Binder variants against a nucleotidyltransferase domain-containing protein

The target is a nucleotidyltransferase domain-containing protein from Gammaproteobacteria.

Target sequence: MDEPDWGLRTNEVKRIRGVLSAHPEVSQAIVYGSRAMGTHRPGSDIDLTLRGPVQWADLQRIETELDSLDMPYKIDLSIESQIENPELLSHIKRHGQTFYEQSADAS

Starting binder sequence: MSEAERFLREVEAKKELLARILRRYGGLFTDYRARLRFQKKHDFLGRLVRVMLAAAEAARAGDREGYRVYRRASRKFERVLAELLEDIRRVQ

Predicted structure:
């Protein structure tokens, strides 16, 4: 199976997923924006939106943990269920790709 | 009028402002990246307003932490709003 790269290194993907896996409230993370479309530029943000029972406080903790990875890219993080902008929701629906999915069995 | 009640009025004003911005400028950006950046900032501002609302309600209910949360979210709202308005200005 081909692994999507979104302009990211395998190690970078693994490290981001590692942070997300420590947060059981995150059922999925969806990458969207230029990296999902393959139109990104050098230094483009990584646009991620989270699915699941994620609260604002959870989002703040996850952002802090992702910042500590010291990635060469900014990670723009949101909670999909709290997005109200219809054009943004349509973009995610059309171009979003699963970046991470929490295992029903964490093993 | 209490400070928490003033916060609630500010929240309503910000909701109305964001609705006007979207209505008036939502079609301004034809470049896909610029449009996505606009929609993300506008949506993020809406999320900050919801944080401010919850914080104002907590403050009104006697939770003093609500004042701190409100003020922090309000400062971030103003910074991001200024960025959004500048994006709009540069296209016009």
């Amino acid at each position: 199976m081909d692994e999507p790269d979104w302009g990211l290194r395998t190690n970078e993907v693994k490290r981001i997923r590692g942070v997300l896996s420590a947060h059981p409230e995150v059922s999925q993370a969806i990458v969207y924006g230029s990296r999902a479309m393959g139109t990104h530029r050098p230094g483009s943000d990584i646009d991620l939106t989270l699915r699941g029972p994620v609260q604002w406080a959870d989002l703040q903790r996850i952002e802090t943990e992702l910042d500590s990875l010291d990635m060469p890219y900014k990670i723009d993080l949101s909670i999909e269920s709290q997005i109200e902008n219809p054009e943004l929701l349509s973009h995610i629906k059309r171009h979003g790709q699963t970046f991470y999915e929490q295992s029903a069995d964490a093993s | 009028m209490s400070e928490a009640e003033r916060f609630l009025r500010e929240v309503e004003a910000k909701k109305e402002l964001l609705a006007r911005i979207l209505r008036r400028y939502g079609g301004l950006f034809t470049d896909y990246r610029a449009r996505l950046r606009f929609q993300k900032k506008h949506d993020f501002l809406g999320r900050l307003v919801r944080v401010m609302l919850a914080a104002a309600e907590a403050a009104r209910a006697g939770d003093r932490e609500g004042y701190r949360v409100y003020r922090r979210a309000s400062r971030k709202f103003e910074r991001v709003l200024a960025e959004l308005l500048e994006d709009i200005r540069r296209v016009q």

All structures and outcomes here are computed predictions, and none has been checked by experiment.

The starting binder is the current lead, and the first design gives it Y32→H and D43→V, both in helix 2. Binder Y32 rests against target M37 and H91 and hydrogen-bonds to H91. Binder D43 sits among target I83, N85 and L88 and hydrogen-bonds to the backbone of E84 and N85. The predicted consequence for complex formation is a large loss. The variant cannot be placed reliably, so its contacts are unknown. Valine's side chain cannot accept hydrogen bonds and histidine has less reach than tyrosine, so either swap could be responsible.

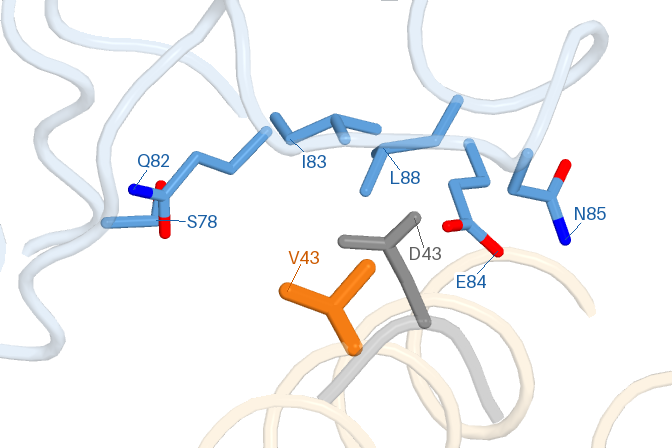
D43→V near target I83, E84, N85 and L88, with the old side chain gray, the new one orange and target residues blue. Dashes in these pictures mark polar contacts in a single prediction; the text goes by what most predictions agree on, which may be fewer bonds.

The next design returns to the start with L36→N and F44→L. On helix 2, L36 lies against target H91, while F44 only grazes target W56. For this pair, predicted binding is much lower, and no dependable complex emerges. Putting a polar amide where leucine covered the histidine ring is a plausible cost, though the smaller side chain at 44 may also matter.

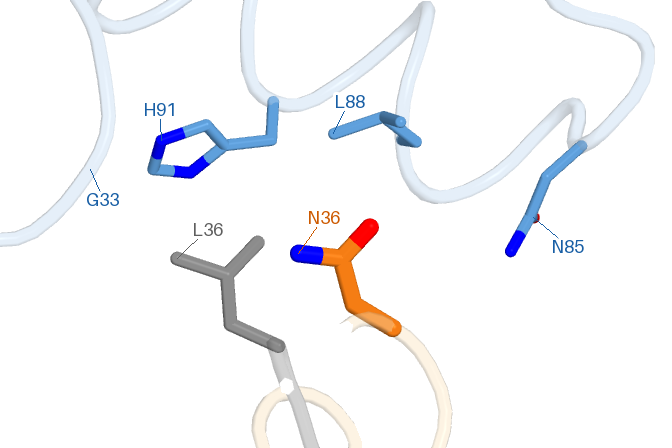
L36→N beside target G33, N85, L88 and H91.

L36→T comes with K40→A. While L36 touches target H91, binder K40 forms salt bridges with target D47 and D76 and leans on L88. Evaluated for its effect on modelled binding, the design is strongly unfavorable. Its position on the target is uncertain, but alanine offers two neighboring carboxylates no counter-charge, and the shorter threonine probably covers H91 less well.

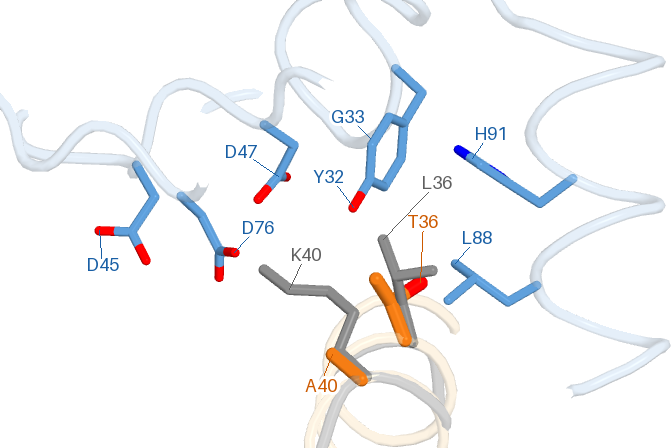
K40→A and L36→T overlaid on the earlier pose, near target D47, D76 and H91.

Another design combines K40→H, at the lysine facing those aspartates, with R50→L. Farther along helix 2, R50 hydrogen-bonds to the backbone of target Q82 and lies against E84 in a salt bridge. The computed result is a large loss in complex formation, with no trustworthy arrangement to inspect. Histidine is shorter than lysine and mostly uncharged at neutral pH, so it is likely a poor partner for the acidic patch.

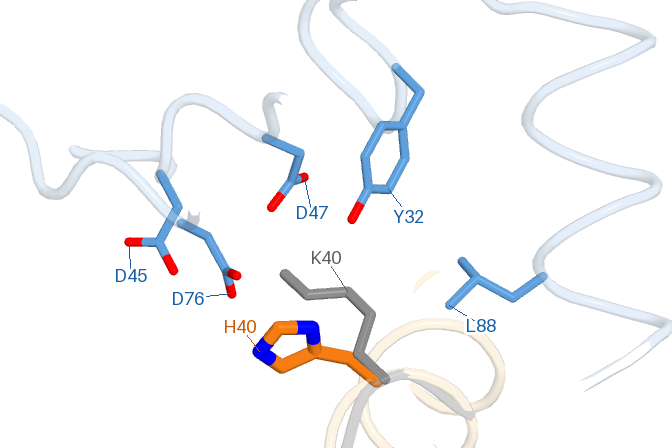
K40→H overlaid on the earlier pose, near target D45, D47 and D76.

K40→A and R50→L then replace the same two salt-bridging residues. Expected binding is again much lower, and the binder finds no convincing placement. Both new side chains are nonpolar, so lost charge pairing is a reasonable explanation. Neither swap is tested alone, however, and the two positions need not matter equally.

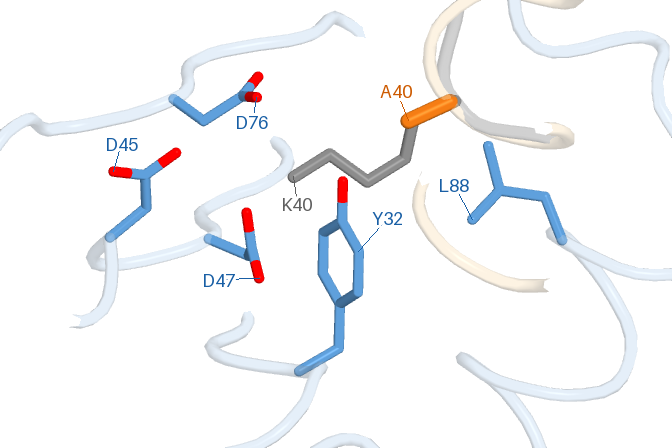
K40→A overlaid on the earlier pose, near target D47, D76 and L88.

With K40→R and R50→M, the charge facing target D47 and D76 is retained, while the partner of target E84 becomes neutral. The call on predicted binding is strongly unfavorable, and the new contacts cannot be read. Arginine's broad, flat tip may fit poorly where lysine's compact amino group sat, although the methionine could also account for the drop.

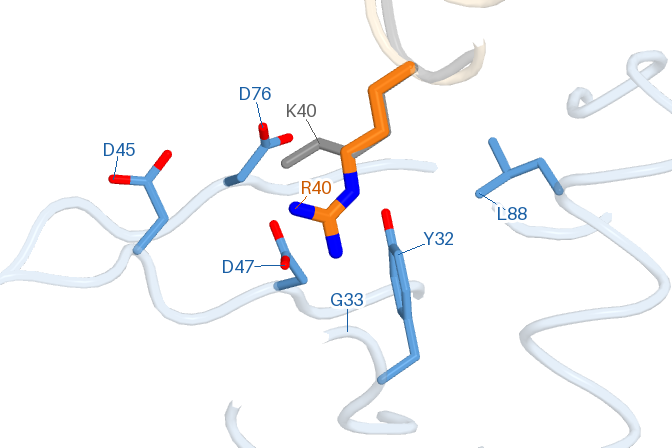
K40→R overlaid on the earlier pose, near target Y32, D45, D47 and D76.

R47→A and R50→P alter the helix 2 residues that touch target W56 and the Q82/E84 pair, respectively. Modelled complex formation suffers a large loss, leaving no reliable structure of the pair. Alanine offers the tryptophan little surface. Proline lacks the backbone NH needed for helical hydrogen bonding and may distort the binding helix itself.

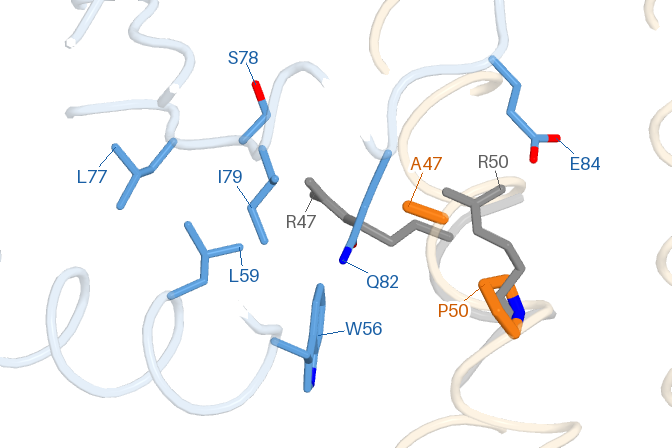
R47→A and R50→P overlaid on the earlier pose, near target W56, Q82 and E84.

The following design carries D43→Y and R47→V, replacing the aspartate that holds the target's E84–N85 backbone and the arginine beside target W56. For these swaps, predicted binding is far lower, and docking is uncertain. A bulky tyrosine probably cannot reproduce a small carboxylate's fit against the loop, and valine may fall short of W56.

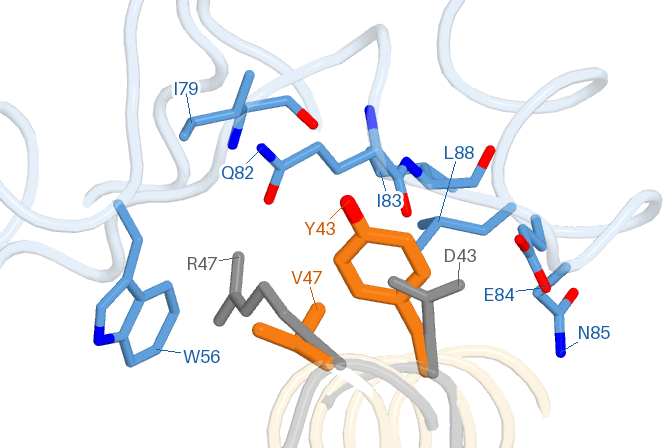
D43→Y and R47→V overlaid on the earlier pose, near target W56, E84 and N85.

D43→I changes the same loop contact, this time alongside V51→Y, at a helix 2 valine that touches target W56. Judged on computed binding, the pair is strongly unfavorable. No credible complex is available, but isoleucine's side chain cannot make aspartate's hydrogen bonds, and tyrosine may crowd the tryptophan. The starting binder remains the current lead.

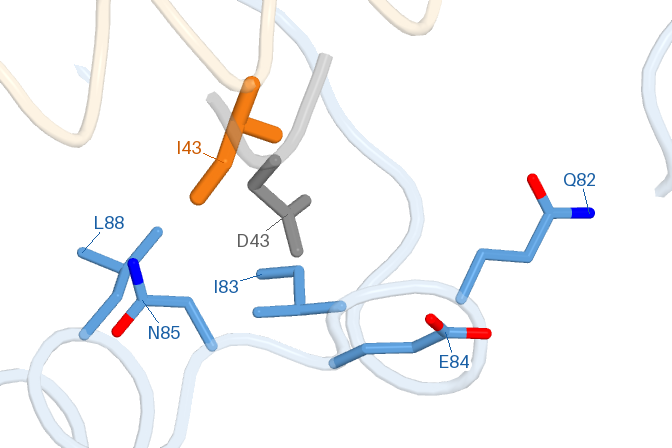
D43→I beside target I83, E84, N85 and L88.

Next come R33→D and R72→Q. On helix 2, R33 presses against target R41, bringing two positive charges together, while R72 on helix 3 has no consistent target contact. The predicted effect on complex formation is a large gain, and this becomes the current lead. D33 lightly brushes target S34, M37 and T39, Q72 hydrogen-bonds to target W56, and binder K40 now also packs against target D47. Relief of charge repulsion and the added hydrogen bond could both contribute.

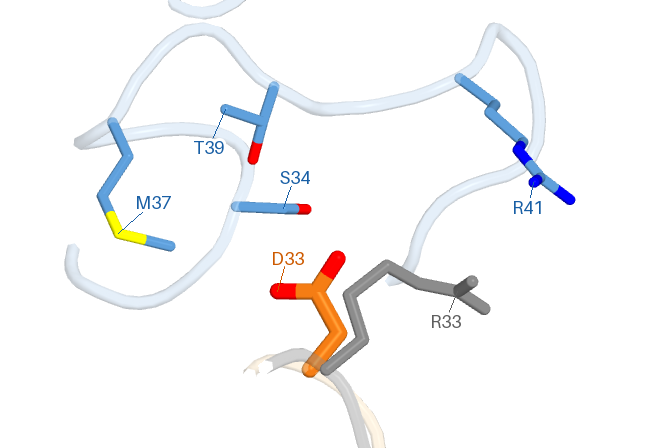
R33→D beside target S34, M37, T39 and R41.

On that background, L36→M and V51→P replace the leucine against target H91 and the valine against target W56. Expected binding is much lower, with no well-defined placement, so neither swap is kept. Methionine is usually a mild substitute for leucine, which makes proline within helix 2 the likelier cause, though the pairing cannot prove it.

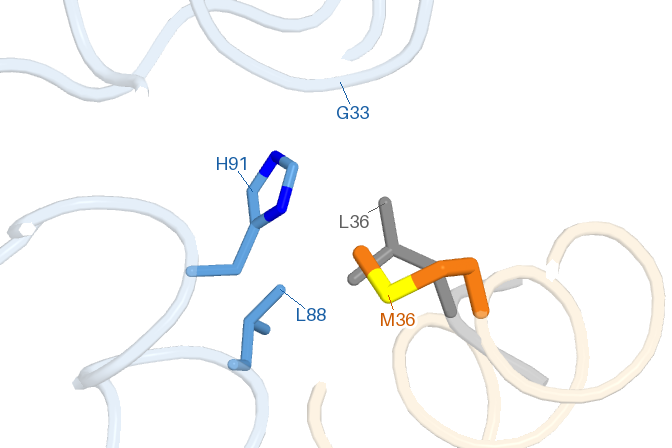
L36→M beside target G33, L88 and H91.

Q39→V is paired with E83→D. In the current lead, Q39 on helix 2 touches and hydrogen-bonds to target N85, and E83 on helix 3 just skims target K74. The verdict on modelled binding is strongly favorable, and both swaps are carried forward. V39 still rests on N85 without the hydrogen bond, while D83 has no persistent contact in this model. These contacts do not explain so large a gain, although a compact side chain may suit the space beside N85.

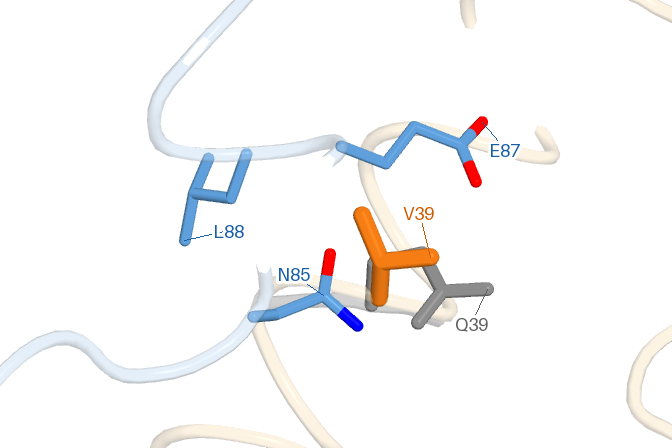
Q39→V beside target N85, E87 and L88.

V39→L enlarges that valine next to target N85, and R47→K replaces an arginine that now touches and hydrogen-bonds to target Q82. The computed consequence is a loss in complex formation, so the current lead stands. K47 preserves both Q82 interactions, whereas L39 meets target E87 instead of N85. Binder F44 gains contact with target W56, and binder K76 loses a hydrogen bond to target Q60. The longer leucine may shift the fit, but the lysine cannot be ruled out.

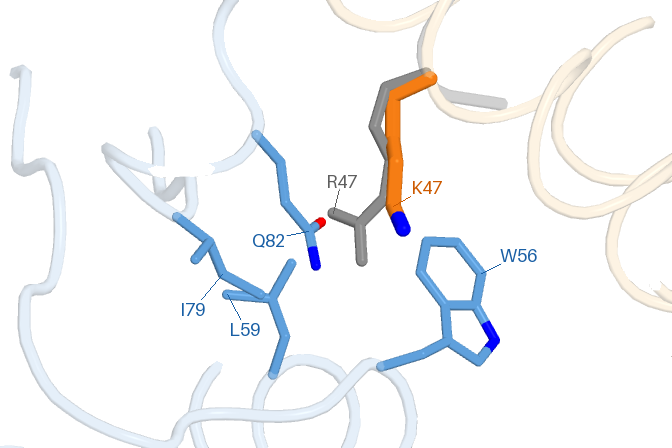
R47→K beside target W56, L59, I79 and Q82.

D43→N and Q72→R change the aspartate on the target's E84–N85 backbone and the glutamine that touches and hydrogen-bonds to target W56. For this design, predicted binding is much lower, and it is set aside. N43 only grazes target I83 and E84, R72 has no stable partner, and the bond from binder K76 to target Q60 disappears. Asparagine is nearly aspartate's size, so its lost hydrogen bonds suggest that the loop prefers a charged acceptor. Losing the W56 contact may add to the cost.

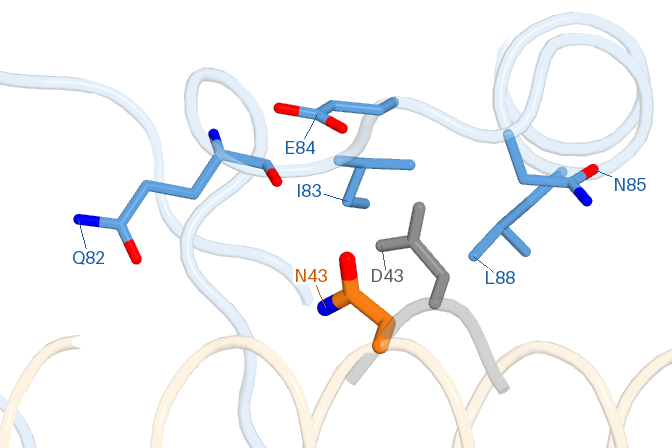
D43→N beside target I83, E84, N85 and L88.

R47→Y and R50→N replace two arginines that hydrogen-bond to target Q82, with R50 also forming a salt bridge to target E84. The call on predicted binding is favorable, making this the current lead. Y47 lies against target W56 and Q82, N50 makes only glancing contact with E84, and binder F44 settles onto target L59 and S78. Better aromatic packing plausibly outweighs the lost polar contacts. Neither the R50 salt bridge nor the bond from binder K76 to target Q60, absent here too, appears essential.

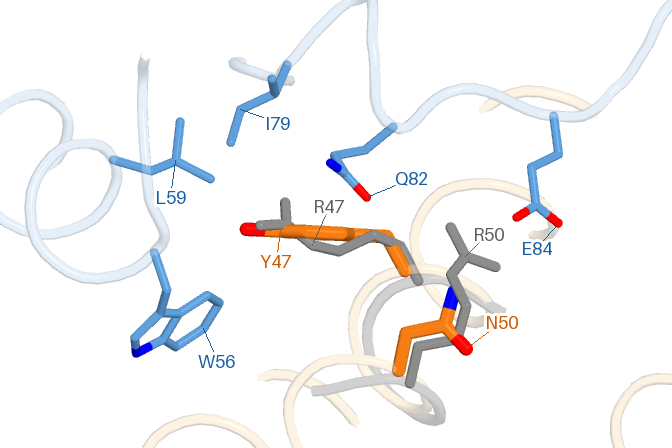
R47→Y and R50→N beside target W56, L59, Q82 and E84.

L36→Y and K40→E alter the leucine on target H91 and the lysine that now touches target Y32 and forms salt bridges with target D45, D47 and D76. Complex formation shows a large predicted loss, and both swaps are dropped. The variant has no reliable bound position. Glutamate would probably be repelled by the aspartate cluster, and tyrosine may be too bulky beside H91.

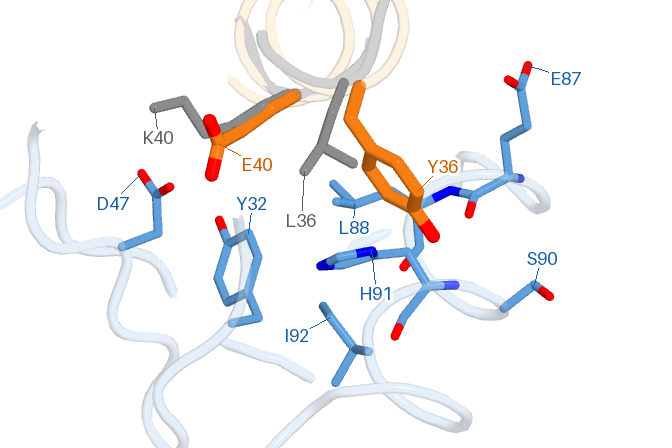
K40→E and L36→Y overlaid on the earlier pose, near target Y32, D47 and H91.

The best design overall carries R33→D, Q39→V, R47→Y, R50→N, R72→Q and E83→D, and is predicted to bind far better than the start.

Its sequence: MSEAERFLREVEAKKELLARILRRYGGLFTDYDARLRFVKKHDFLGYLVNVMLAAAEAARAGDREGYRVYRQASRKFERVLADLLEDIRRVQ

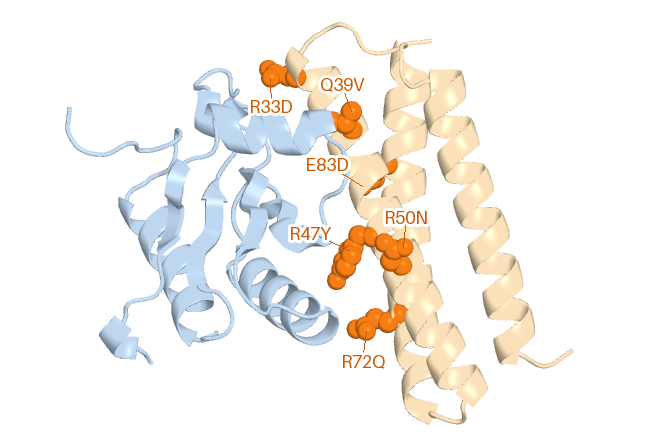
The whole final complex, with the target pale blue, the binder pale orange and side chains that differ from the start as orange spheres.

The predictions favor a binder whose helix 2 presents lysine at 40 to target D45, D47 and D76, and aspartate at 43 to the backbone of target E84 and N85. They also favor keeping binder Y32 and L36 against target H91. Every design that changes one of these positions fares far worse, though always with a second swap present. Nearby, the best design sets a compact valine at 39 against target N85 and pairs binder R35 with target E87.

Around target W56, the favored surface is largely aromatic and aliphatic: binder Y47, L48, V51 and A73, with Q72 adding a hydrogen bond and F44 covering target L59 and S78. In the final model, binder D33 hydrogen-bonds to target T39, and binder K76 and D83 form salt bridges with target E63 and K74, respectively. Binder position 50 need not be charged.

The predictions argue against a positive charge beside target R41, a neutral or acidic residue facing the aspartate cluster, and proline within helix 2. Even conservative swaps such as K40→R and D43→N deserve caution, since these sites appear to depend on both charge and shape.